Scientist: The target is a Burkholderiales protein containing an aspartate/ornithine carbamoyltransferase carbamoyl-P binding domain.

Target sequence: MCSLARHRAFSADLTAPETAAALVAQACALADPDARTLKPLHGRRLALLSPMSGDEGQRDFNAAAIALGAQVSLVAPGLDESSSAAQIDAVAGLLSHLYDAVECQHLPETLVRHIARSTGIPVFLGLALPGHPTAVLAGQLDGSLPLAVRRGCILQAALLLAVNR

Starting minibinder: SAEEVARELFREYPAARSFLKKIVREVREEFGVEVSLEEAAEELRKEESFFRRINRGGEISLEELEELGRENERPKRRLAEAFARA

All structures and effects on binding here are computed from a model's assessment of the interface, not measured.

What does N55D do in the binder's fourth helix?

Colleague: Predicted stability is unchanged, so the starting design remains the baseline. Both Asn55 and Asp55 hydrogen-bond to the target's Gln71 through their backbone, which may be why the side chain matters little.

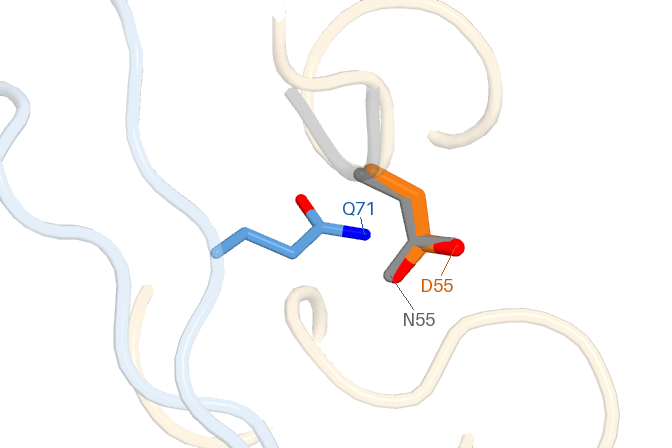
N55D beside Gln71, with the old side chain gray, the new one orange and the target's residues blue. Throughout, dashed lines are the polar contacts of just the one model drawn; the text follows the consensus of the predictions, so the two can differ.

Scientist: What about A15S in helix 2, with G57S in the loop?

Colleague: Together they are predicted to be neutral, and neither is kept. Ser15 rests against the target's Arg45 as alanine does. Ser57 loses glycine's backbone hydrogen bond to the target's Gln71, and the binder's Ile54 stops nestling against Arg45.

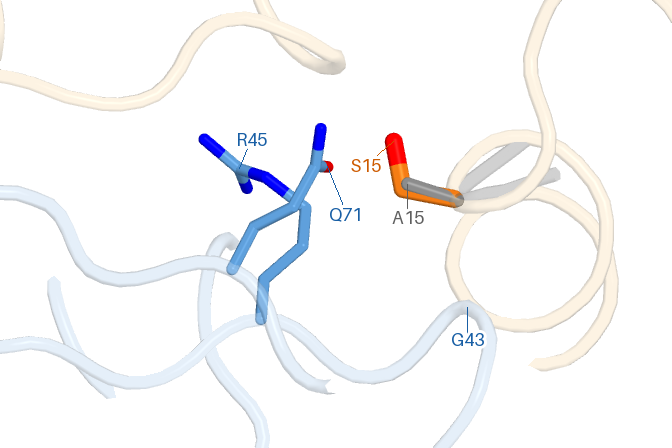
A15S with the target's Gly43, Arg45 and Gln71.

Scientist: And S18D, in helix 2?

Colleague: It is predicted to destabilize the complex. Ser18 hydrogen-bonds to the target's Asp100, whereas Asp18 puts a negative charge beside that carboxylate. Repulsion probably outweighs the new salt bridges, from Asp18 to the target's Arg44 and from the binder's Lys22 to Asp100. Serine stays.

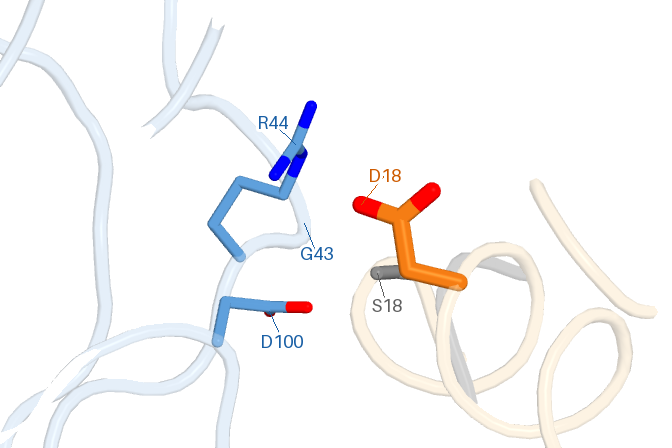
S18D with the target's Gly43, Arg44 and Asp100.

Scientist: How does the loop take G57I?

Colleague: The prediction is a destabilized complex, so glycine stays. Ile57 trades the backbone hydrogen bond to the target's Gln71 for packing, and neighbouring Gly58 loses its backbone bond to the target's Val72. A branched side chain may distort a loop that can accommodate the smaller serine.

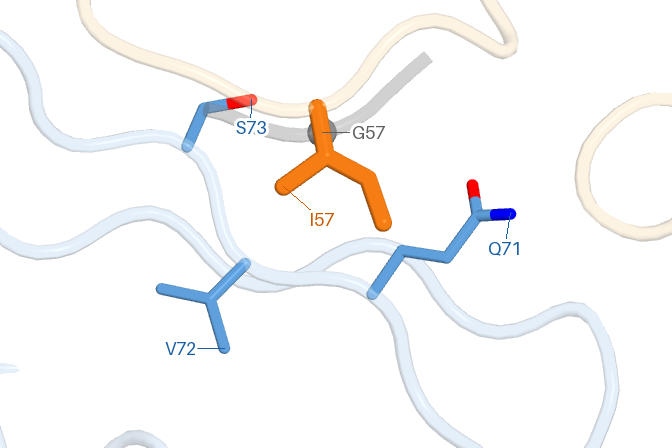
G57I with the target's Gln71, Val72 and Ser73.

Scientist: Suppose helix 5 gets both L62F and K76N.

Colleague: That pair is predicted to destabilize the complex and is dropped. Phe62 presses against the target's Gly78 and Val91, which leucine only grazes, and Asn76 just reaches the target's His97. Meanwhile, the binder's Leu65 loses contact with the target's Tyr99. The ring may displace its neighbour, but neither change is tested alone.

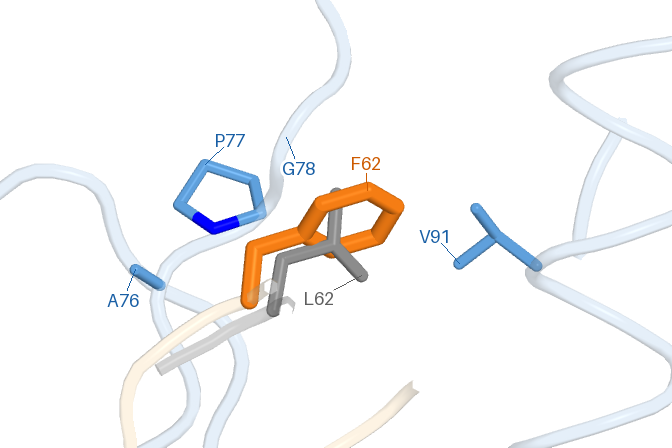
L62F with the target's Ala76, Pro77, Gly78 and Val91.

Scientist: What happens with A15F?

Colleague: It is predicted to stabilize the complex and joins the baseline. Phe15 meets the target's Arg45, as alanine does, but a ring may offer arginine a broader surface. The binder's Lys22 also gains a salt bridge to the target's Asp100. Other contacts disappear, including Gly58's bond to the target's Val72, so the explanation is incomplete.

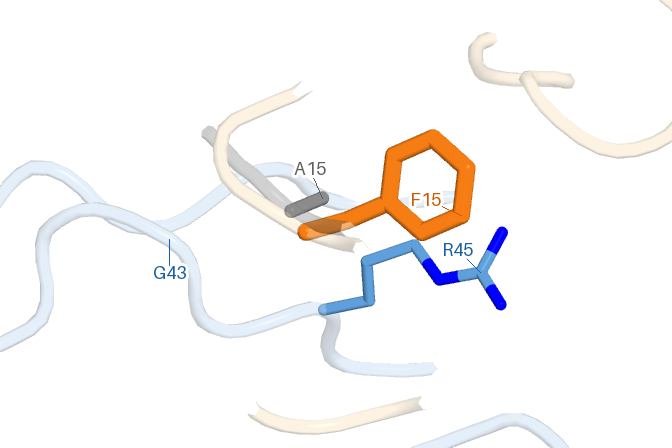
A15F with the target's Gly43 and Arg45.

Scientist: From there, what do F15L and N55D do together?

Colleague: They are predicted to destabilize the complex strongly, and both are discarded. Leu15 touches the target's Gly43, Arg44 and Gln71 as well as Arg45, and Asp55 restores a backbone bond to Gln71, so the contacts don't explain the drop. N55D alone is neutral in the starting design, which casts suspicion on leucine without isolating it.

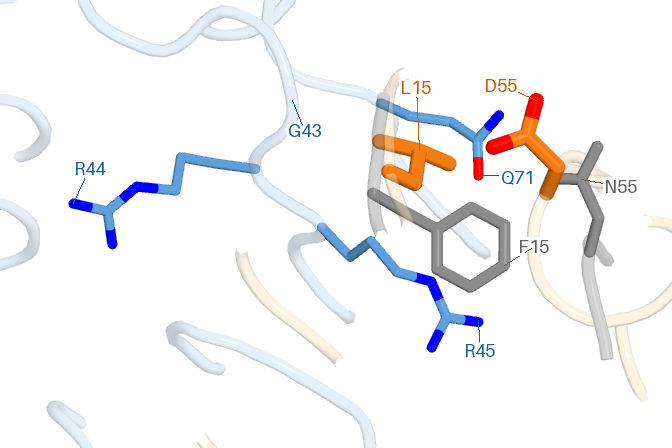
F15L and N55D with the target's Gly43, Arg44, Arg45 and Gln71.

Scientist: How about F31Y, in helix 2?

Colleague: Predicted stability holds level, and the baseline keeps Phe31. Neither ring has a lasting contact with the target, so the added hydroxyl presumably finds no partner there.

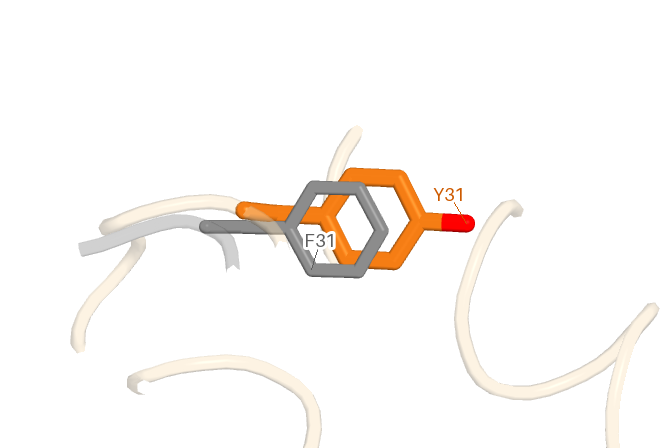
F31Y, with no target residue close enough to be drawn.

Scientist: And N72A, in helix 5?

Colleague: This change is predicted to stabilize the complex and is carried forward. Asn72 hydrogen-bonds to the target's His97, while alanine only brushes it. Elsewhere, the binder's Phe15 gains contact with the target's Gly43, Ala70 and Gln71. The smaller residue may let the binder settle differently, even at the cost of Ile60's backbone bond to the target's Ala76.

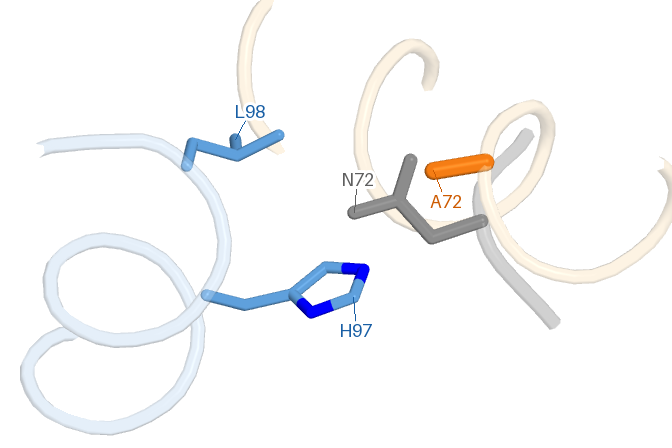
N72A with the target's His97 and Leu98.

Scientist: What comes of pairing E26D in helix 2 with L68S in helix 5?

Colleague: Destabilization is predicted, so the baseline stands. Asp26 still hydrogen-bonds to the target's His97, and Ser68 still meets its Leu98. The shorter acid might reach less comfortably, or polar serine might cover leucine poorly, but this trial cannot separate them.

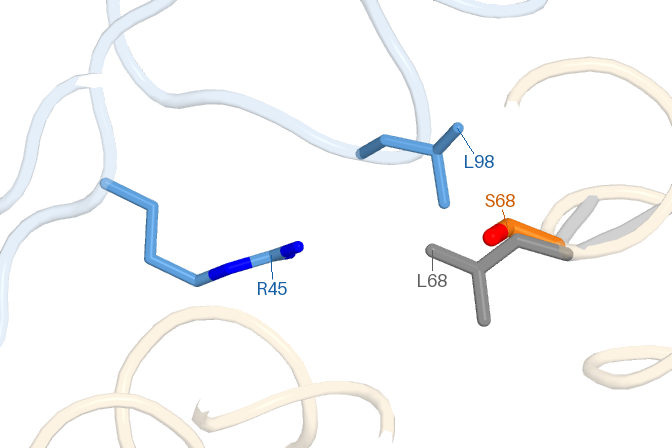
L68S with the target's Arg45 and Leu98.

Scientist: What does F19A do in helix 2?

Colleague: It is predicted to leave stability about the same, and is not adopted. Alanine gives up the ring's contact with the target's Leu98, but the binder's Lys22 now lies against that leucine, perhaps compensating.

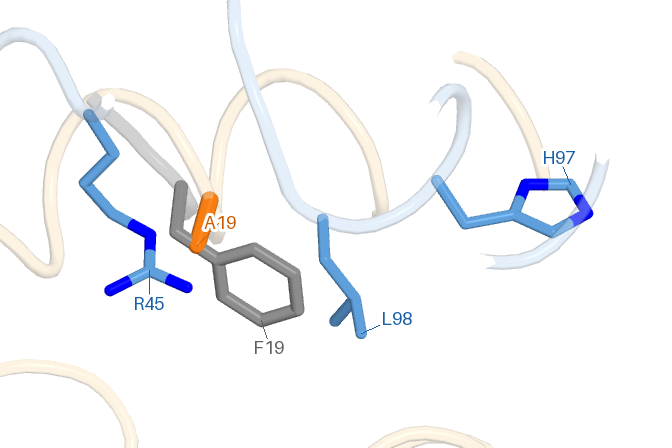
F19A with the target's Arg45, His97 and Leu98.

Scientist: Back in the loop, what about G58K?

Colleague: A large destabilization is predicted, so Gly58 stays. In this baseline its backbone pairs with those of the target's Val72 and Leu74. Lysine retains only the Leu74 bond, and the binder's Ile60 and Lys22 lose packing with the target's Val75 and His97, respectively. Glycine probably permits a backbone shape that lysine struggles to adopt.

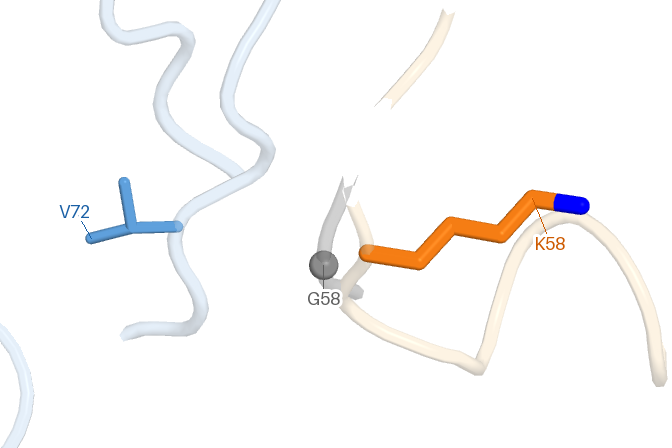
G58K with the target's Val72.

Scientist: And G69Y, in helix 5?

Colleague: The complex is predicted to be about as stable as before, and the change is left out. Tyrosine lies against the target's Leu94 and His97, which glycine scarcely reaches. The binder's Ile60 loses contact with the target's Val75, possibly offsetting that gain.

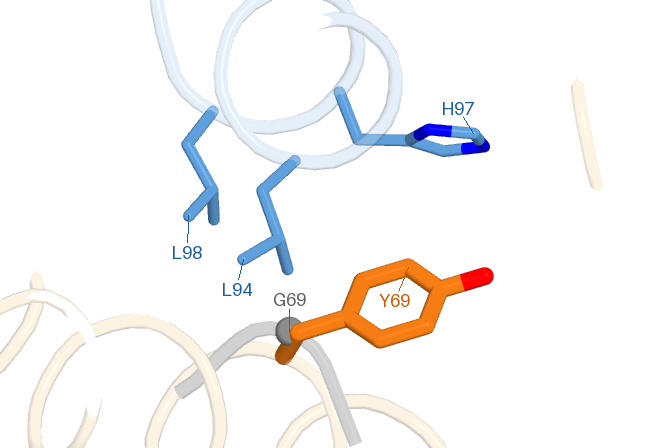
G69Y with the target's Leu94, His97 and Leu98.

Scientist: How does P14Q fare in helix 2?

Colleague: It is predicted to destabilize the complex, so proline remains. Gln14 hydrogen-bonds to the target's His42, which proline only skims, but adjacent Phe15 loses its hold on the target's Gly43, Arg45 and Ala70. The new bond may come at the expense of how the helix sits.

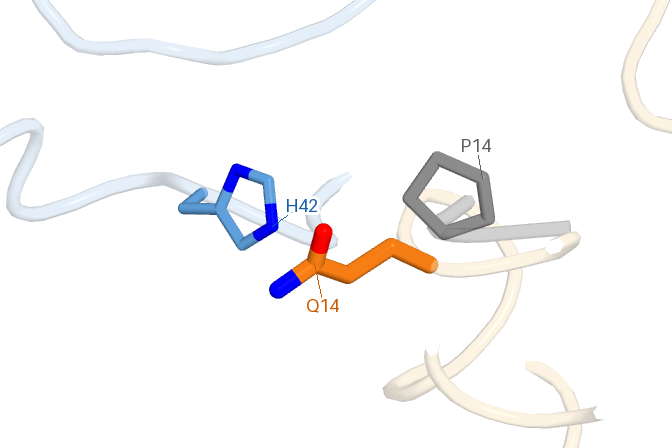
P14Q with the target's His42.

Scientist: What about F19L with P75H in helix 5?

Colleague: Together they are predicted to stabilize the complex, and both enter the baseline. Leu19 keeps the contact with the target's Leu98, while position 75 makes no steady contact before or after. Some interactions even vanish, including the salt bridge from the binder's Lys22 to the target's Asp100. The contacts don't account for the gain, and neither change can take sole credit.

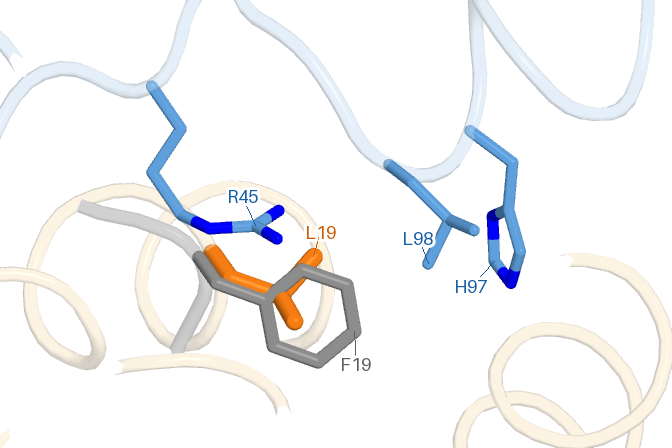
F19L with the target's Arg45, His97 and Leu98.

Scientist: And F15S on that baseline?

Colleague: Little change in stability is predicted, so Phe15 is retained. Serine keeps the target's Arg45 but loses its Gly43, Ala70 and Gln71. In possible compensation, the binder's Pro14 meets the target's His42, and the binder's Ile54 forms a backbone bond to Gln71. The ring appears dispensable in this setting.

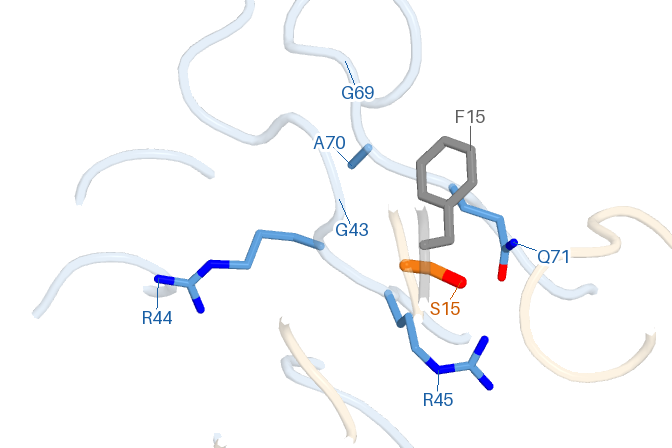
F15S with the target's Gly43, Arg45, Ala70 and Gln71.

Scientist: Which design is best overall?

Colleague: The one carrying A15F, F19L, N72A and P75H. It is predicted to form a far more stable complex than the starting design, with a confidently modelled interface.

Final sequence: SAEEVARELFREYPFARSLLKKIVREVREEFGVEVSLEEAAEELRKEESFFRRINRGGEISLEELEELGREAERHKRRLAEAFARA

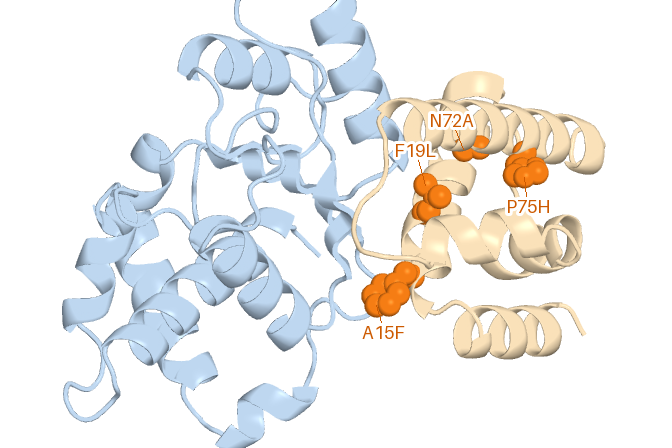
The whole final complex, with the target pale blue, the binder pale orange and the side chains that differ from the start as orange spheres.

Scientist: So what does this target want from a binder?

Colleague: The predictions favor a loop whose Gly58 and Ile60 pair, backbone to backbone, with the target strand bearing Val72 and Leu74. They also favor nonpolar cover for the target's helix, with the binder's Leu62 on Val91, Leu65 on Leu94 and Leu98, and Leu19 on Leu98. Polar links lie alongside: the binder's uncharged Ser18 bonds to Asp100, its Lys22 to the backbone of Ser96 and Tyr99, and its Glu26 to His97.

Small alanine is preferred to asparagine at binder position 72. At position 15, facing the target's Arg45, phenylalanine beats alanine, though serine does about as well in the final design.

The predictions argue against an acid at 18, isoleucine at 57, glutamine at 14 and especially lysine at 58. Leu15, Phe62, Asn76, Asp26 and Ser68 in the binder are suspect only from paired changes. Added contacts alone do not assure a more stable predicted complex, so weigh each against what it disturbs.